Student: The target is a BrnT family toxin from Planktothricoides.

Target sequence: MQLRFEWHEEKAENNLKKHGISFEEAKTVFNDPLSITIADSQHSDNEDRYIDIGRSSQGQLLVVVYTERQANIRIISCRKATKTERKIYEQS

Starting binder: MDEKRYLERLMELLRKARILLAVLEMREESEEVKELKKAVRELIREVKSLIRPAISNFSPEEIWLLRRNARRSARELEEILEAEAQ

Predicted structure:
Amino acid sequence: MQLRFEWHEEKAENNLKKHGISFEEAKTVFNDPLSITIADSQHSDNEDRYIDIGRSSQGQLLVVVYTERQANIRIISCRKATKTERKIYEQS
Amino acid sequence: MDEKRYLERLMELLRKARILLAVLEMREESEEVKELKKAVRELIREVKSLIRPAISNFSPEEIWLLRRNARRSARELEEILEAEAQ
């Protein structure tokens, strides 16, 4: 089984303009075995929505919002973690 | 125990410890709560130190699957503790 990433290209472009983070970098957060996963309270019957706090391959601590269906991960948005979120990641 | 199962158990323990710490952070501070938080943080630190060297032989896909399995395995605990916190 192979992990697959998907996203809407318009959302990726907007995210890069707004937050300076590409979805290509965001997907590398899923290689961080120590990332923190929080279930998002907004979700539908056919997909689970999550928030990960984790390190990208570039060393940045990111917050990535995504949905998950089987082995497909759809990235919705990403941004740099705040100082408070960084303390949470480091201390837990 | 093989390497994959060992890593899966470590990731499961990490997730459970994080859930417990989050619940403790919501409690009114006391000396007992402070001692419990300190113990849980020490456990988390120890488990992380075991995970880091264990992942070197696994692909990103394998690591993600192990993390997902750990999340699902810990879901029952999460639900119990959230109910108890109310």

Tutor: All the structures and binding effects we discuss are computed, and none is measured.

Student: What does Ile63Val do in the binder's third helix?

Tutor: Predicted affinity stays about the same. Both side chains rest against the target's loop residue Pro33, so the shorter valine seems to cover it well enough. The starting design remains our reference, the best so far.

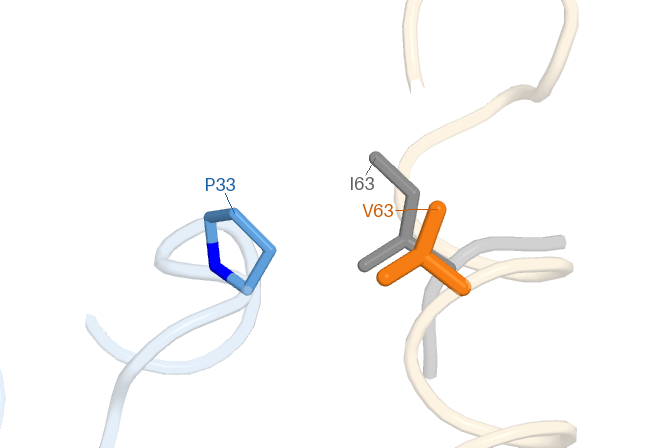
Ile63Val beside target Pro33, with the old side chain gray, the new one orange and the target's residues blue. Each close-up shows one of several predicted models, with close polar atoms joined by dashes; the description keeps to bonds found in a majority of the models.

Student: And Met11Phe, in the first helix?

Tutor: The modelled interaction gets stronger, and this mutant becomes the reference. Methionine already touches target Pro33, but a flat aromatic ring may fit the proline better. Binder Arg67 also gains hydrogen bonds to the backbone of target Pro33 and Ser35, while losing its salt bridge to target Asp52.

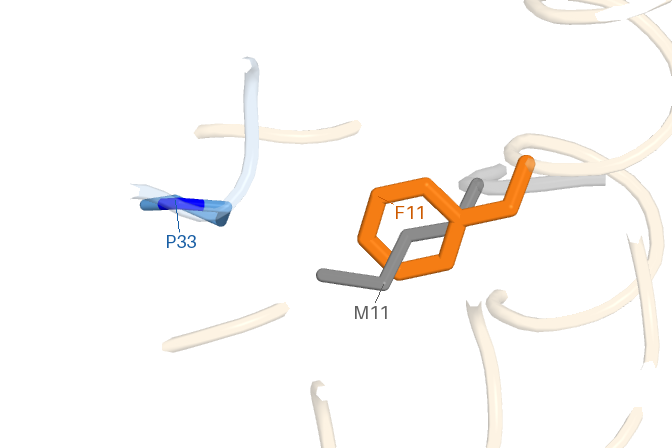
Met11Phe next to target Pro33.

Student: What about Lys48Arg, in the second helix?

Tutor: Predicted affinity falls sharply. Lysine lies against target Leu34 and hydrogen-bonds to the backbone of target Ser92. Arginine does the same and also reaches the backbone of target Tyr89, so the contacts don't explain the drop.

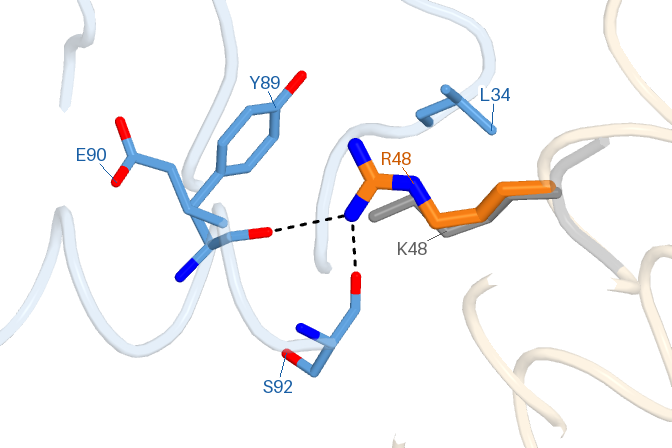
Lys48Arg with target Leu34, Tyr89, Glu90 and Ser92.

Student: How do Glu61Asp and Arg67Gln fare together in the third helix?

Tutor: The modelled interaction gets weaker. Glu61 lies along the target's Met1, Gln2 and Leu3, whereas the shorter aspartate only grazes the last two. Gln67 keeps arginine's contact with target Pro33, backbone hydrogen bond included, but loses the bonds to target Ser35 and Thr37. Either shortening could be responsible.

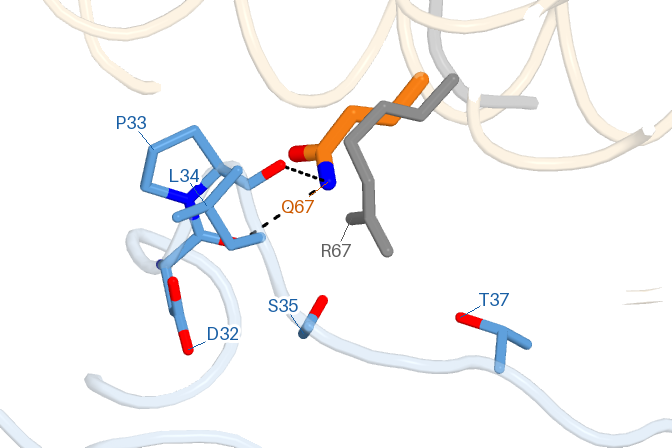
Arg67Gln near target Pro33, Ser35 and Thr37.

Student: What happens with Ile51Trp and Arg52Tyr, in the second helix?

Tutor: There is a large fall in predicted affinity, and the binder can't be placed reliably. In the reference, Ile51 sits against target Leu34 and Arg52 brushes it. Bulky rings may crowd that leucine, though we can't tell which mutation matters.

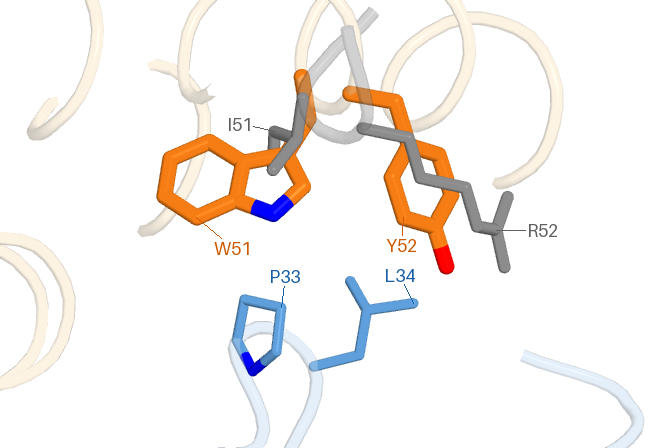
Ile51Trp and Arg52Tyr around target Pro33 and Leu34.

Student: And Ile63Met with Arg67Thr?

Tutor: The modelled interaction gets much weaker, with no dependable binding arrangement. Both original residues touch target Pro33, and Arg67 hydrogen-bonds to it and to target Ser35 and Thr37. Threonine is probably too short to do that, but the methionine may contribute too.

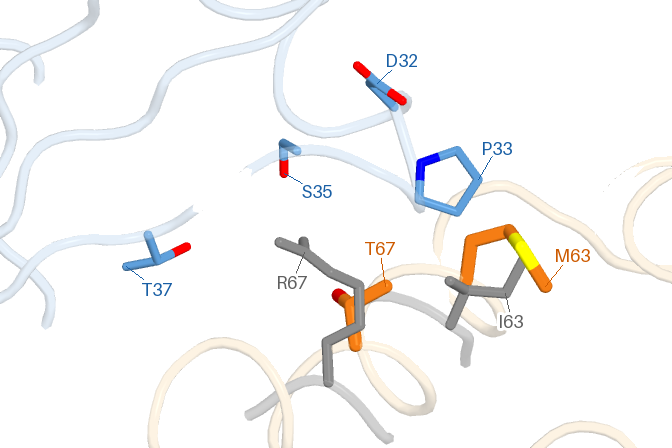
Arg67Thr and Ile63Met by target Pro33, Ser35 and Thr37.

Student: What does Arg52Lys do?

Tutor: It leaves predicted affinity essentially unchanged. Either long, positive side chain only skims target Leu34, so little seems to depend on which is there. We keep the reference.

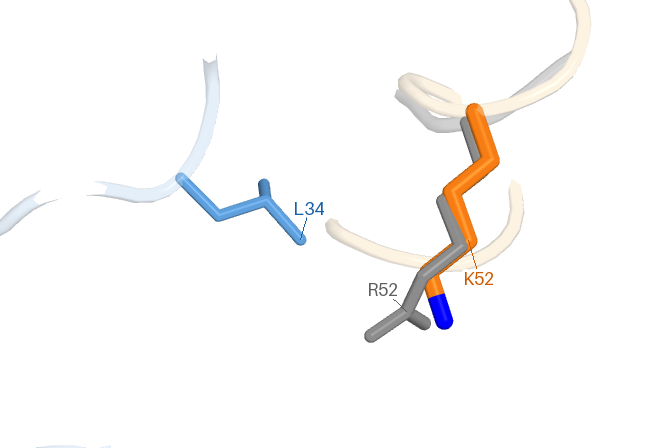
Arg52Lys near target Leu34.

Student: How about Pro60Asn with Ser73Lys, in the third helix?

Tutor: Predicted affinity rises, and both mutations join Phe11 in the new reference. Pro60 hardly reaches target Asn31, while asparagine settles against it and forms a hydrogen bond, which proline's side chain cannot do. Position 73 makes no lasting target contact either way, and binder Arg67 loses its bond to target Thr37. Asn60 is the likelier cause, but the pair doesn't isolate it.

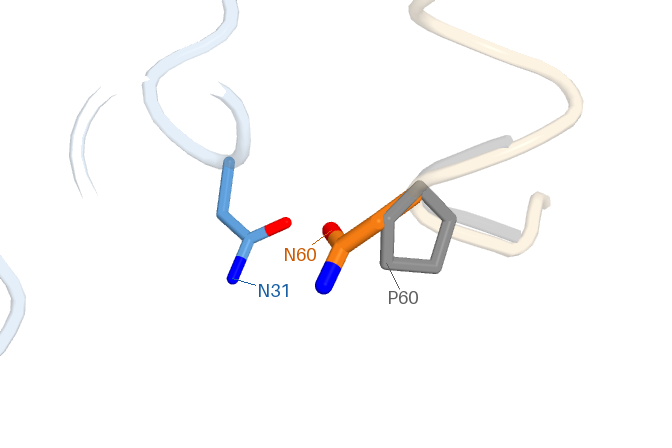
Pro60Asn beside target Asn31.

Student: What does Arg67Gln do alone?

Tutor: It makes the modelled interaction weaker. Glutamine holds on to target Pro33 but loses arginine's hydrogen bonds to the side chain and backbone of target Ser35. Binder Arg68 gains a salt bridge to target Glu68, and binder Arg71 touches target Thr37, apparently without compensating. Arginine's reach and hydrogen-bond donors seem to suit this loop.

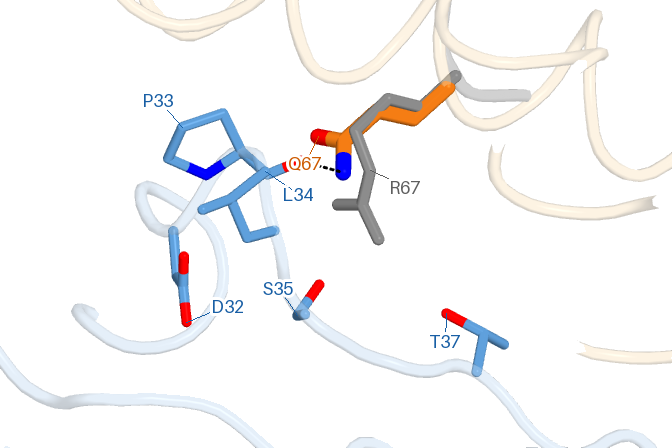
Arg67Gln with target Pro33, Leu34 and Ser35.

Student: And Leu14Trp with Arg15Met, in the first helix?

Tutor: Predicted affinity falls steeply. Leu14 only grazes target Leu34, whereas tryptophan presses against target Leu34, Ile36 and Ser92. However, methionine gives up Arg15's hydrogen bond to the backbone of target Thr37. Binder Phe11 also leaves target Pro33, and binder Arg18 loses its backbone bonds to target Leu34 and Ser35. The ring may displace useful neighbours, though either mutation could be costly.

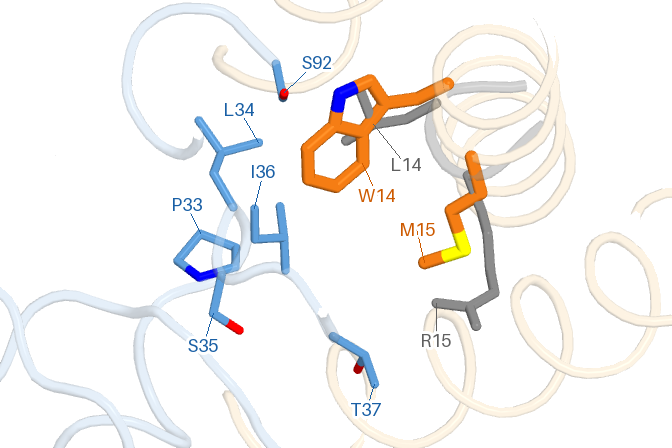
Leu14Trp and Arg15Met near target Leu34, Ile36, Thr37 and Ser92.

Student: What about Arg75Lys, in the third helix?

Tutor: The modelled interaction is about as strong as before. Neither residue stays in touch with the target, and the charge is preserved. The reference stands.

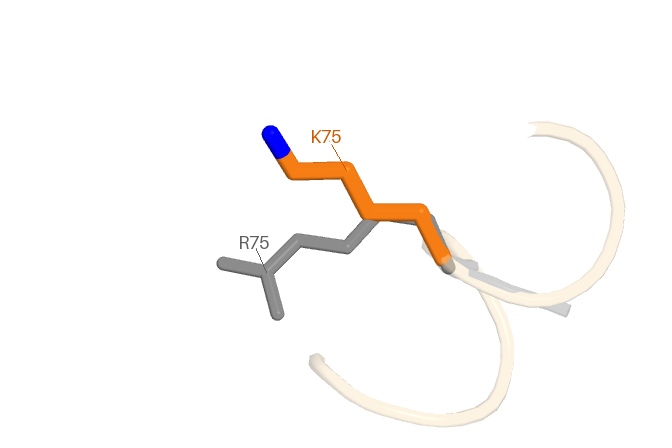
Arg75Lys, with no target residue close enough to be drawn.

Student: How does Arg67Ser fare?

Tutor: A steep fall in predicted affinity follows, and the binder's position becomes uncertain. Serine can form hydrogen bonds, but it probably can't span the gap that arginine crosses to target Pro33 and Ser35.

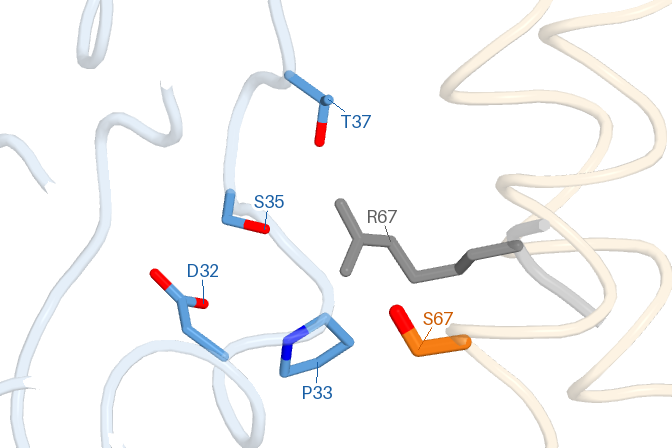
Arg67Ser near target Pro33 and Ser35.

Student: And Arg67Gln combined with Arg75Lys?

Tutor: The modelled interaction gets weaker. Gln67 bonds to the backbone of target Asp32 and Pro33 but again misses target Ser35, and binder Asn60 loses its hydrogen bond to target Asn31. Lys75 stays clear of the target. Given the single mutants, glutamine is the likely cause.

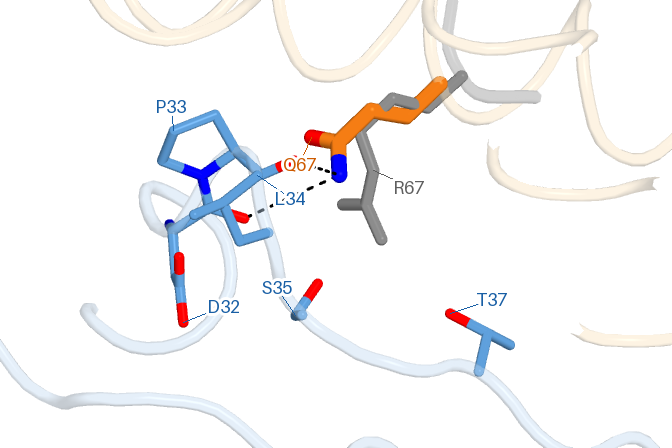
Arg67Gln alongside target Asp32, Pro33 and Ser35.

Student: What happens with Leu14Phe?

Tutor: Predicted affinity falls a long way. Leucine skims target Leu34, and phenylalanine adds only a faint touch of target Ser35. Meanwhile binder Arg18 loses its backbone bonds to target Leu34 and Ser35 and its close fit against target Ser92, and bonds to the backbone of target Ile88. Those same bonds vanish in the tryptophan mutant, suggesting that a ring here pushes Arg18 aside.

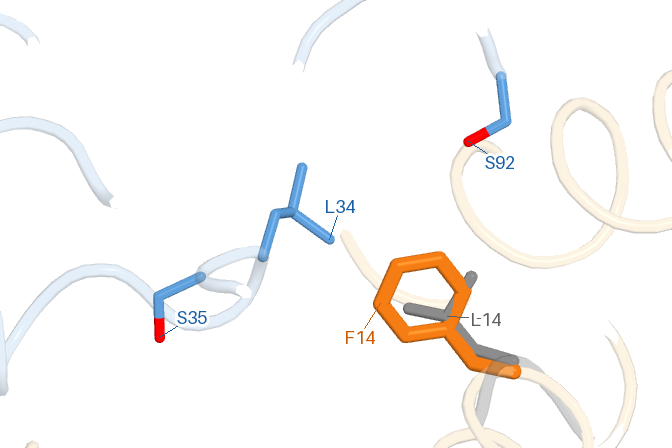
Leu14Phe with target Leu34, Ser35 and Ser92.

Student: What about Arg18Lys, in the same helix?

Tutor: The modelled interaction gets far weaker, and no trustworthy complex emerges. Arg18 hydrogen-bonds to the backbone of target Leu34, Ser35 and Ser92 while lying against target Ile36 and Ser92. Lysine keeps the charge, but its amino group probably can't bridge those sites as arginine's broad guanidinium group does.

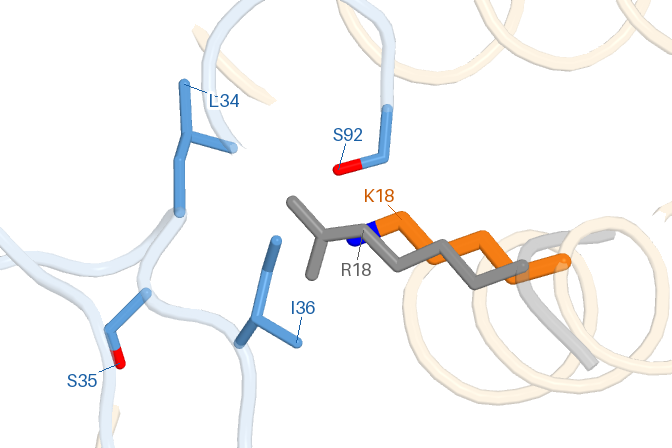
Arg18Lys among target Leu34, Ser35, Ile36 and Ser92.

Student: And Ile55Glu, in the second helix?

Tutor: Predicted affinity falls. Glutamate still touches target Pro33, and binder Arg67 regains its bond to target Thr37. The likely cost is putting a charge against the nonpolar proline ring, which isoleucine suits better.

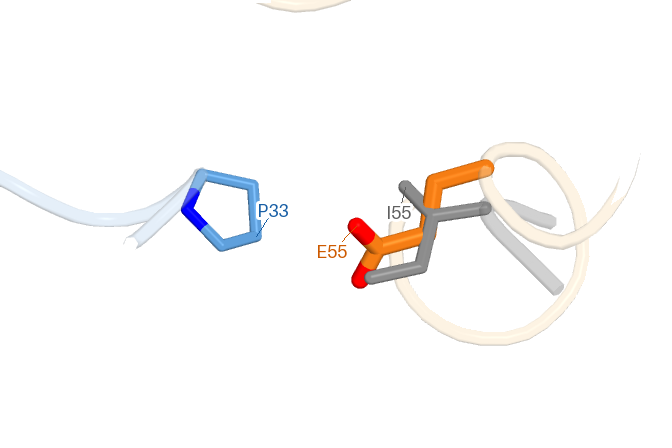
Ile55Glu beside target Pro33.

Student: What does Lys48Arg do in the current reference?

Tutor: Again the modelled interaction gets much weaker. Arginine retains lysine's contact with target Leu34 and its backbone bond to target Ser92, and binder Arg68 gains a salt bridge to target Glu68. The preference for lysine is consistent, but these contacts don't account for it.

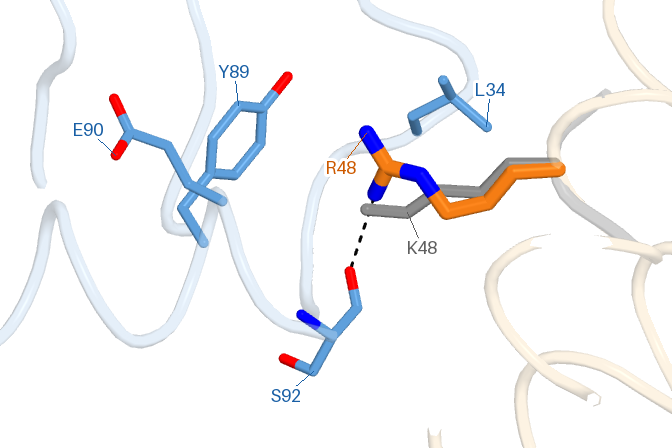
Lys48Arg near target Leu34, Tyr89 and Ser92.

Student: How about Lys48Val with Ile51Leu?

Tutor: Predicted affinity falls heavily, and the prediction offers no reliable placement. Both original residues lie against target Leu34. Valine's side chain can't replace lysine's hydrogen bond to target Ser92, and leucine changes the shape facing Leu34, but their effects can't be separated.

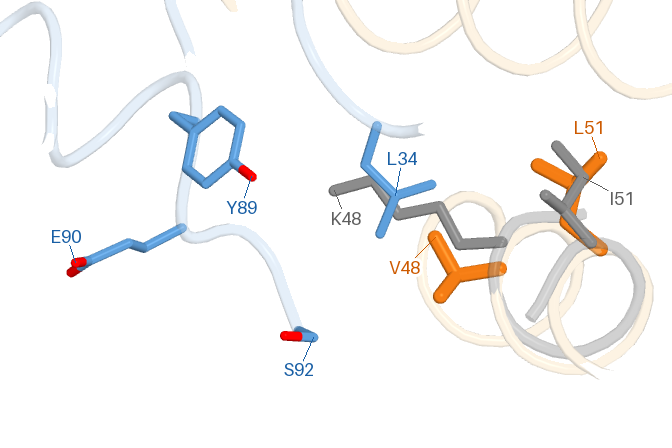
Lys48Val and Ile51Leu around target Leu34 and Ser92.

Student: Which design comes out best overall?

Tutor: The reference carrying Met11Phe, Pro60Asn and Ser73Lys. Its predicted affinity is far above the starting design's, and its interface is modelled with confidence.

Final binder: MDEKRYLERLFELLRKARILLAVLEMREESEEVKELKKAVRELIREVKSLIRPAISNFSNEEIWLLRRNARRKARELEEILEAEAQ

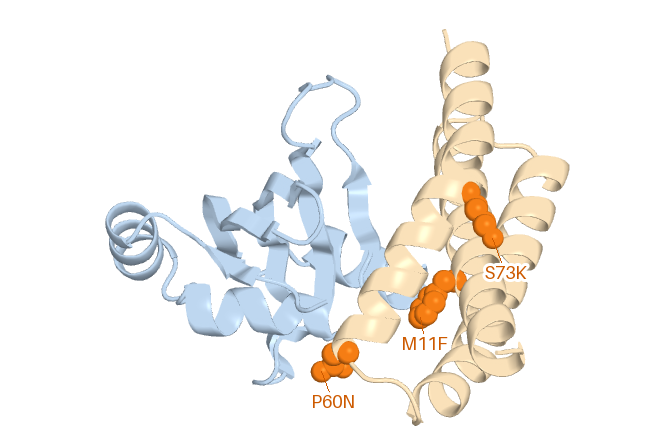
The whole final complex, with the target pale blue, the binder pale orange and the side chains that differ from the start as orange spheres.

Student: So what does this target want from a binder?

Tutor: The predictions favor nonpolar cover for the target's Pro33 and Leu34, from binder Phe11, Ile51, Ile55 and isoleucine or valine at 63. Around that patch they favor long hydrogen-bond donors: Arg18 for the backbone of target Leu34, Ser35 and Ser92, Arg67 for target Pro33 and Ser35, and Lys48 for target Ser92.

With less certainty, they favor binder Asn60 facing target Asn31, Arg15 reaching target Thr37, and Glu61 along the start of the target chain. Binder Trp64 lies against target Leu3, Glu68 and Ile73, and binder Arg71 forms a salt bridge with target Glu68, but no mutant tests either.

The predictions argue against rings at binder position 14, glutamate at 55, shorter side chains at 67, and the bulky pair of Trp51 and Tyr52. Exchanging arginine and lysine is tolerated at the peripheral positions 52 and 75, but at 18 and 48, keeping the charge is not enough to keep the predicted affinity.